Mutating a minibinder against the UPF0223 protein DD902_04880

The target was the UPF0223 protein DD902_04880 from Staphylococcaceae, or possibly one domain of it, and the starting design was an 88-residue minibinder.

Target sequence: MEYTYPIDVDWSQEEMVAVVSFFNAIESYYESQIERDTLMTRYREFKQVVPGKADEKNLFNDFKKQSGYDSYQVIQEAKQHPDQKTLKNS

Starting design: MEEIFKEFEELIEEAAKEGKLSVQQAIVLLILVYALAELALEKFSEEETIEILREMLDEMKELVKSGASASQILNAVIEYVEEVKKAQ

This is the structural model for those sequences.
Amino acid sequence: MEYTYPIDVDWSQEEMVAVVSFFNAIESYYESQIERDTLMTRYREFKQVVPGKADEKNLFNDFKKQSGYDSYQVIQEAKQHPDQKTLKNS
Amino acid sequence: MEEIFKEFEELIEEAAKEGKLSVQQAIVLLILVYALAELALEKFSEEETIEILREMLDEMKELVKSGASASQILNAVIEYVEEVKKAQ
């Protein structure tokens, strides 16, 4: 299925890599699995690019519209289960 | 270096023409490939970097041939980027 990432053309190469790497971790959660530490590291790097909650919400909503994947729920699950090494959609 | 980037561009363009990648996904993949090369050159020789890129290109060719999704192809490139970041 074709969909697009919610990217901003004004981002630097490093910023775009960080944001895409984060959304790829969300994809992995739904399509296979993702290590919690990897997801949370990519989320922290994503937050360096997108520090504002309103901007984050807009990007999460845009990605959910495109992919069907709920980035907010995945991050909340990761935070609520600090003992889980691997996360996946059940 | 110019030759291997041309091979990446041709592979990605062909996959996009076949509908396996959106235009944006193809652009993102190329950015990731260039980012990988830049990071690798900070830590390795040009010869070693070409070897890393050749290995990744071969893997991408197999993924495209086997019908992997865009997210799987992106994941493979991101894993190479992360391995280079970890290298001592």

Every structure and binding verdict here came from computation, not measurement.

The binder sat on the target through two helices. On helix 2, Gln24 lay against target Thr4, Tyr5 and Ile7 and hydrogen-bonded to the Tyr5 backbone. Binder Val28, Ile31, Leu32 and Ala35 met the target's helical Val20, Met16, Val17 and Gln13, respectively, and binder Glu38 hydrogen-bonded to that glutamine. On helix 4, Ser71, Leu74, Asn75 and Ile78 together covered target Tyr5, Ser21, Asn24, Glu27 and Glu31, while binder Glu82 formed a salt bridge with target Arg42. This design was the first template, meaning the best design so far.

Trial 1. The predicted binding outcome for I78V with E82K, relative to the template, was a large loss. No reliable placement emerged for the variant. On helix 4, valine shortened the side chain facing target Ser21 and Asn24, and lysine reversed the charge facing target Arg42. Either could have been responsible.

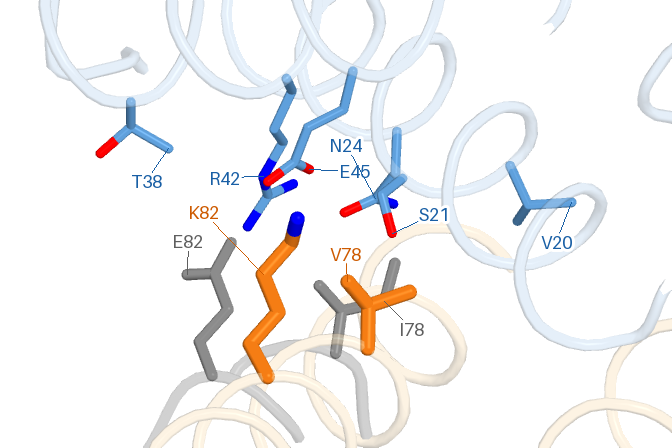
I78V and E82K near target Ser21, Asn24 and Arg42, with old side chains gray, new ones orange and target residues blue. Each close-up shows one of several predicted models, with close polar atoms joined by dashes; the text counts only contacts that most of the models share.

Trial 2. When Q24V was introduced, the modelled complex was much weaker. Valine kept contact with target Thr4 but lost Tyr5 and Ile7. Its side chain cannot hydrogen-bond to the target's Tyr5 backbone, which probably mattered.

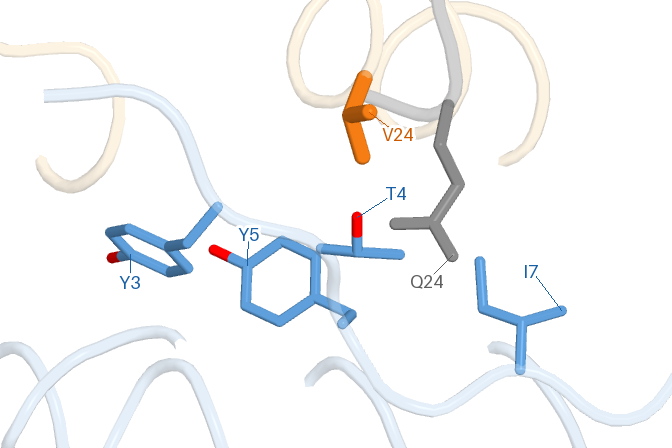
Q24V beside target Thr4, Tyr5 and Ile7.

Trial 3. For E38W, predicted affinity went down. The hydrogen bond from helix 2 to target Gln13 disappeared, and tryptophan found no lasting partner. Its bulky ring may have been a poor fit at this polar site.

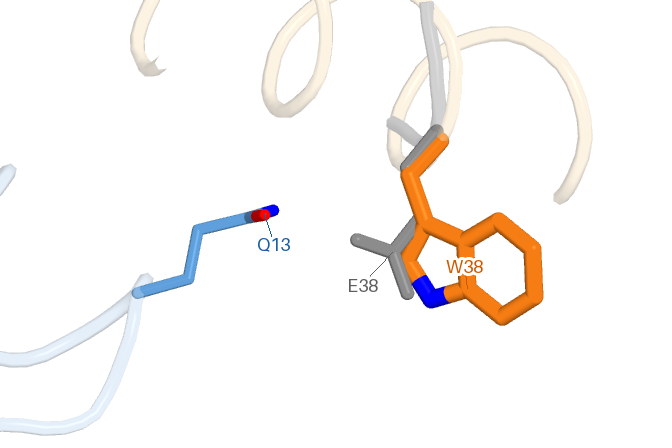
E38W near target Gln13.

Trial 4. The computed outcome for N75Q was a wash. The longer amide gave up a hydrogen bond to target Asn24 and only grazed that residue and Ser28, suggesting that this bond from helix 4 contributed little.

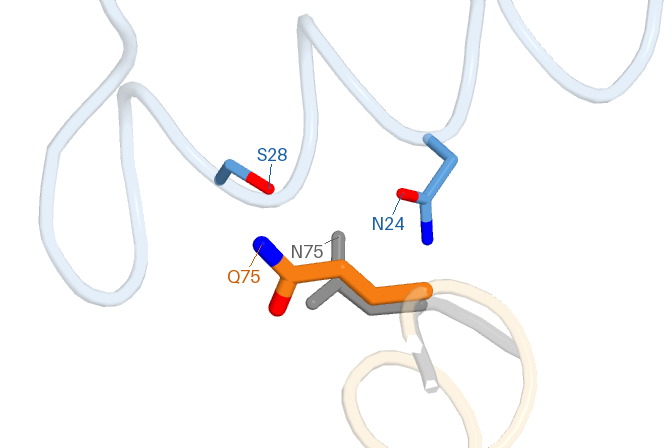
N75Q beside target Asn24 and Ser28.

Trial 5. With L21N and S22K introduced, the predicted complex was far weaker. In the loop before helix 2, Leu21 had lacked a stable contact and Ser22 had brushed target Tyr3. The new Asn21 met target Glu2 and Tyr3, bonding to the Glu2 backbone, while binder Lys22 skimmed Glu2. However, binder Gln24 lost its packing and hydrogen bond with target Tyr5, perhaps outweighing the additions.

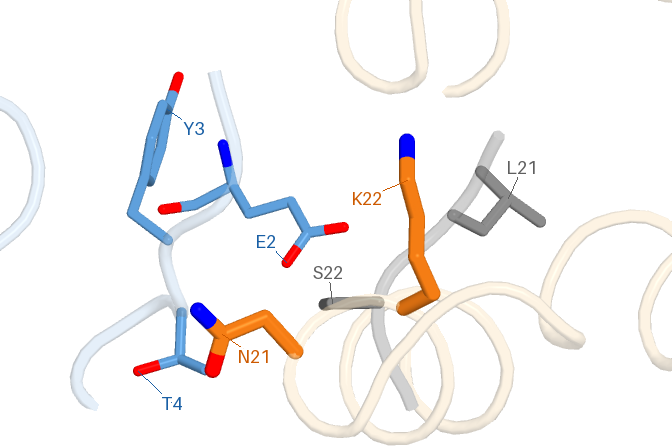
L21N and S22K near target Glu2 and Tyr3, with the old binder laid onto the new pose.

Trial 6. Predicted affinity rose with S22N. Where serine had brushed target Tyr3, asparagine hydrogen-bonded to its backbone, plausibly fastening the two loops together. A salt bridge also appeared between binder Lys85 and target Glu45. This variant became the template.

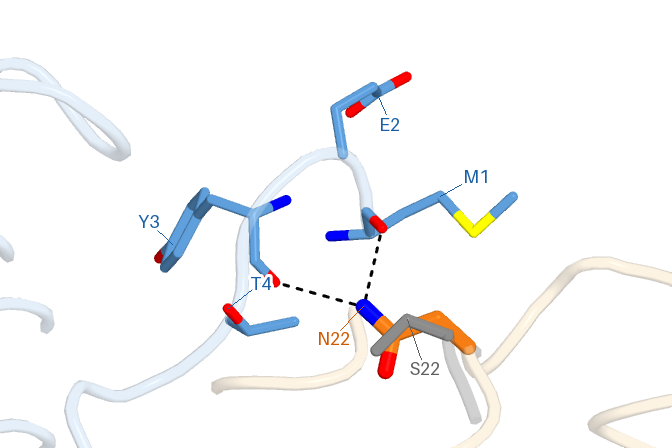
S22N beside target Met1 through Thr4.

Trial 7. Against the new template, E38Q was predicted to make little difference. Glutamine preserved the hydrogen bond to target Gln13, so the negative charge appeared unnecessary.

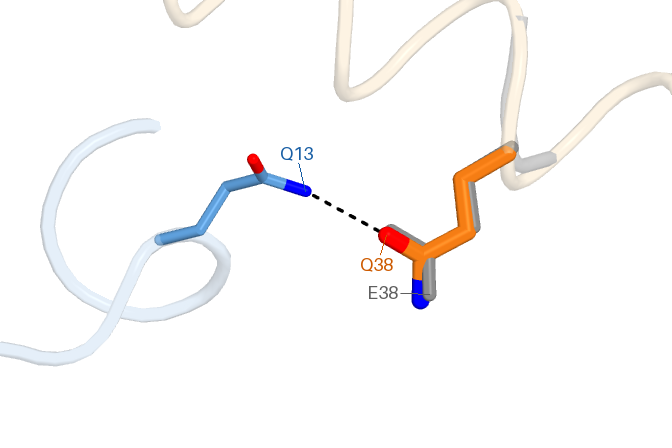
E38Q near target Gln13.

Trial 8. When A35S and L39K were introduced, the modelled complex was tighter. On helix 2, Ala35 had rested against target Gln13, whereas serine lightly touched Gln13 and Val17. Lys39, replacing a leucine with no stable contact, just reached target Glu14, and the binder's Lys85 salt bridge was lost. Attraction to Glu14 may have helped, but these faint contacts did not clearly explain the gain or single out either mutation. Both were carried forward.

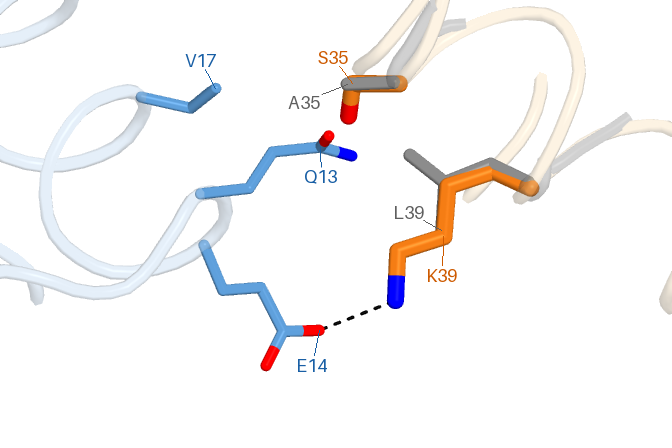
A35S and L39K near target Gln13, Glu14 and Val17.

Trial 9. For S35N with I78T, computed affinity fell sharply. Asn35 settled against target Val17, and Thr78 stayed on target Ser21 while exchanging packing for a hydrogen bond at Asn24. Binder Asn75 also gained hydrogen bonds, but those from Glu38 to target Gln13 and from the Ser71 backbone to target Asn24 vanished. These mixed changes left the cause unclear.

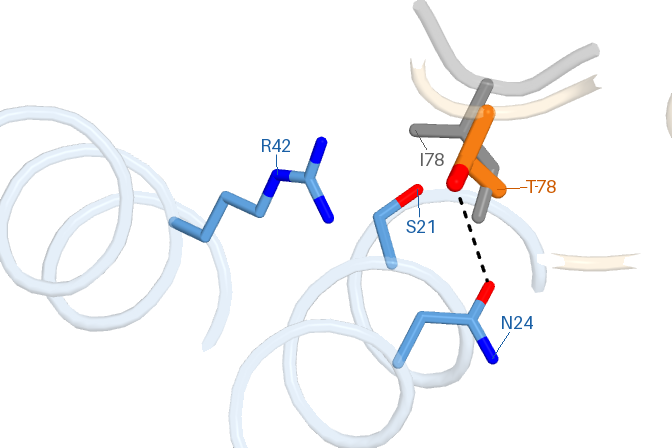
I78T near target Ser21, Asn24 and Arg42.

Trial 10. The predicted binding outcome for L32F was a gain. Leucine had contacted only target Val17, whereas phenylalanine spanned Met16, Val17 and Val20, probably covering this hydrophobic patch more fully. Binder Val28 lost target Val20, but binder Gln25 bonded to the target's Tyr3 backbone and binder Leu74 reached target Asn24. The mutation joined the template.

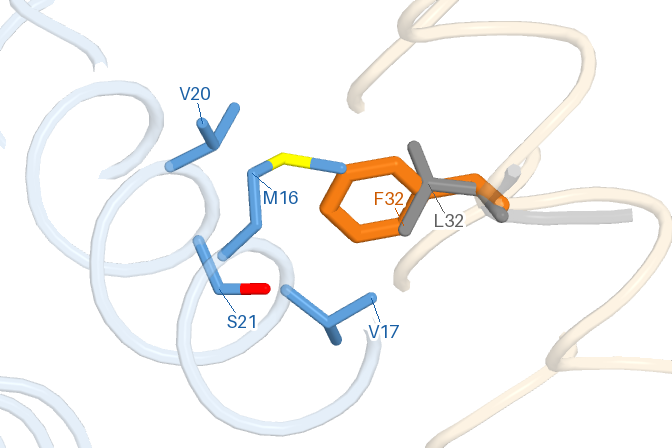
L32F beside target Met16, Val17 and Val20.

Trial 11. When F32D was introduced, the modelled complex was much weaker. Aspartate abandoned target Met16 and Val20 and scarcely reached Val17. A short, charged side chain presumably suited this nonpolar surface poorly, although binder Val28 regained its contact there.

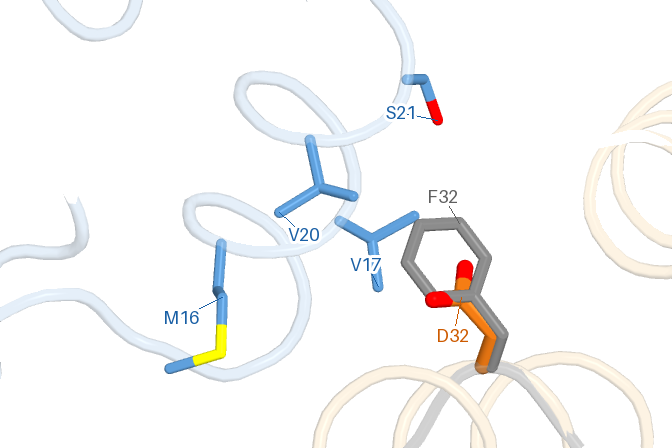
F32D beside target Met16, Val17 and Val20.

Trial 12. Predicted affinity dropped steeply for S71N with E82R. Asn71 kept the backbone bond to target Asn24 but traded serine's hydrogen bond with target Glu31 for one with Glu27. Arg82 replaced a salt bridge with like charge beside target Arg42, which paired with binder Glu79 instead. Binder Gln25 also lost its bond to target Tyr3. Repulsion was a plausible cause, though neither mutation was tested alone.

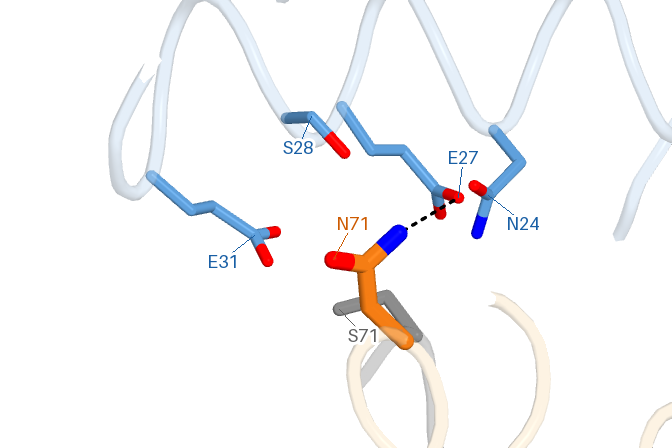
S71N near target Asn24, Glu27 and Glu31.

Trial 13. The computed result for G19Y was about level with the template. Neither glycine nor tyrosine held a contact with the target from this binder loop, so the ring apparently had nothing to contribute.

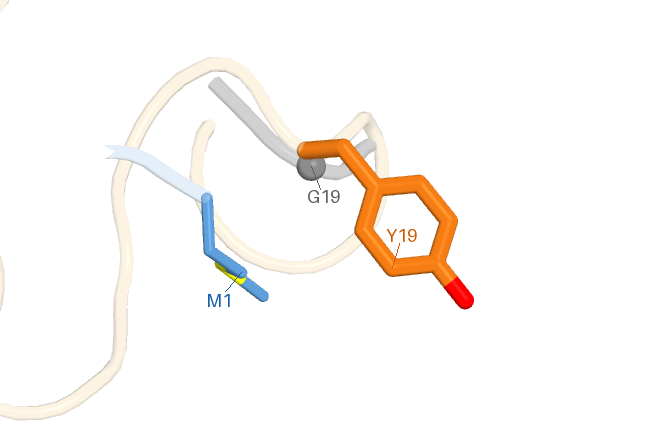
G19Y shown with target Met1.

Trial 14. With Q24N introduced, the complex was predicted to be about as tight as before. The shorter amide lost packing against target Tyr5 and Ile7 but retained Thr4 and, unlike valine, the bond to the Tyr5 backbone. That bond therefore seemed the important feature. Binder Gln25 and Val28 also took up contact with target Tyr5, while binder Ile31 lost its packing. The template kept glutamine.

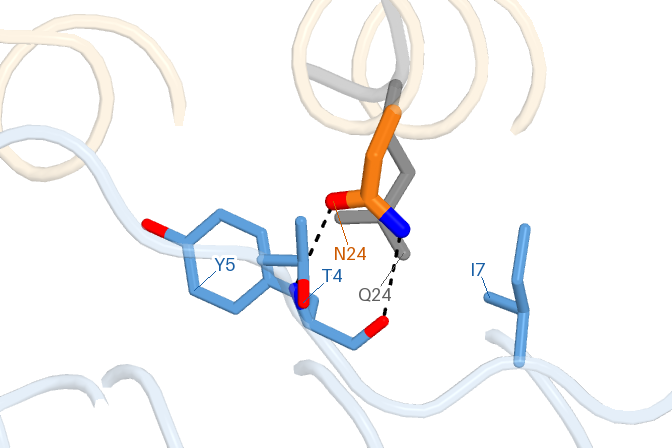
Q24N beside target Thr4, Tyr5 and Ile7.

Trial 15. For E38D, predicted affinity stayed essentially flat. Aspartate still hydrogen-bonded to target Gln13 despite being one carbon shorter.

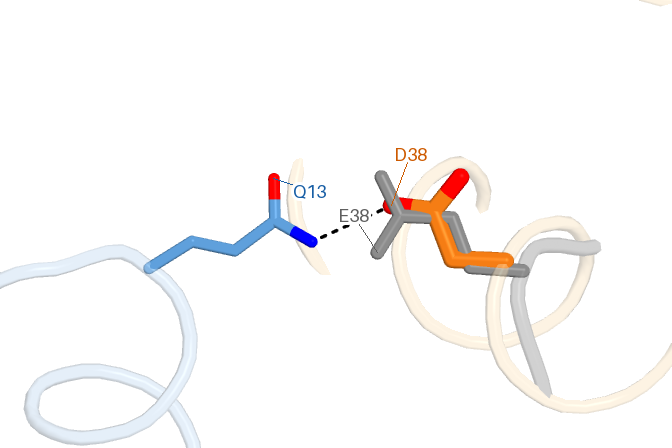
E38D near target Gln13.

Trial 16. The predicted outcome for F32R with E38L was a large loss, and the variant could not be placed with confidence. Arginine put a charge where phenylalanine had covered the target's hydrophobic patch, and leucine could not hydrogen-bond to target Gln13. The F32D result made position 32 the likelier cause, without proving it.

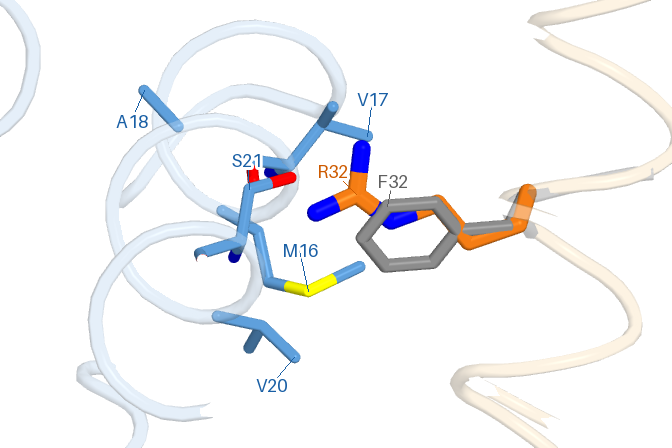
F32R near target Met16, Val17 and Val20, with the variant laid onto the earlier design's pose.

Trial 17. When K20R and E38V were introduced, modelled binding was little different. Binder loop position 20 had no lasting target contact before or after. Valine lost the bond to target Gln13, while binder Tyr34 gained packing there. The bond thus appeared dispensable, suggesting that its loss alone did not explain E38W. Neither mutation was kept.

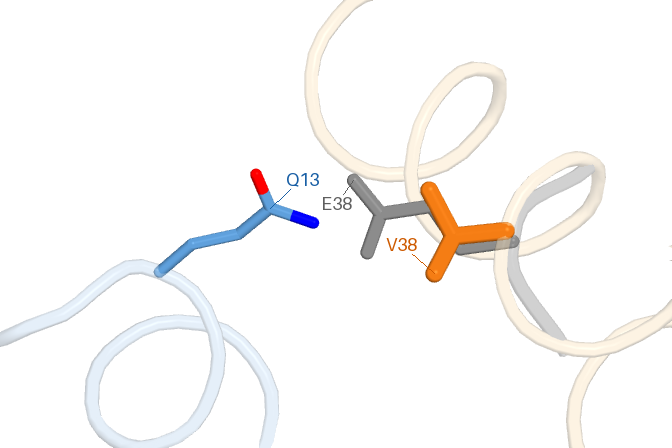
E38V near target Gln13.

The best design carried S22N, L32F, A35S and L39K. It was predicted to bind far better than the starting design, with a confidently modelled interface.

Final design: MEEIFKEFEELIEEAAKEGKLNVQQAIVLLIFVYSLAEKALEKFSEEETIEILREMLDEMKELVKSGASASQILNAVIEYVEEVKKAQ

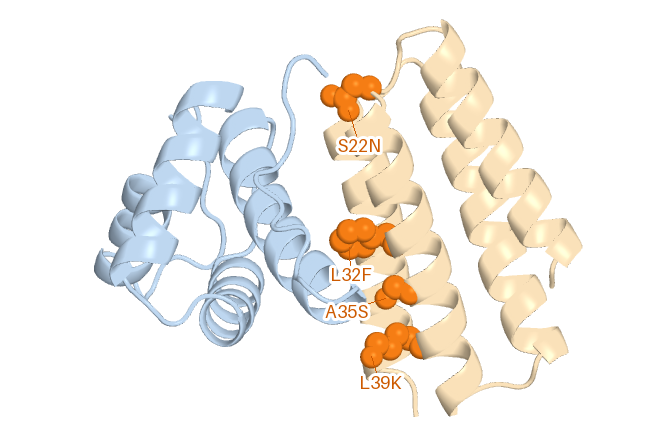
The final complex, with the target pale blue, the binder pale orange and side chains that differ from the start as orange spheres.

For this target, the predictions favored a large hydrophobic side chain at binder position 32, with phenylalanine the best tried over target Met16, Val17 and Val20. They also favored amides that bonded to the backbone of the target's N-terminal loop: binder Asn22 and Gln25 at target Tyr3, and glutamine or asparagine at binder position 24 for target Tyr5. Binder Ser35 and Lys39 were favored as a pair. On helix 4, the predictions supported retaining small, polar Ser71, hydrophobic Ile78 and acidic Glu82, although these were changed only in double mutants. Binder position 38 tolerated several residues, but not tryptophan. The main features to avoid appeared to be charge at position 32, changes that broke the bond to target Tyr5, and positive charge facing target Arg42.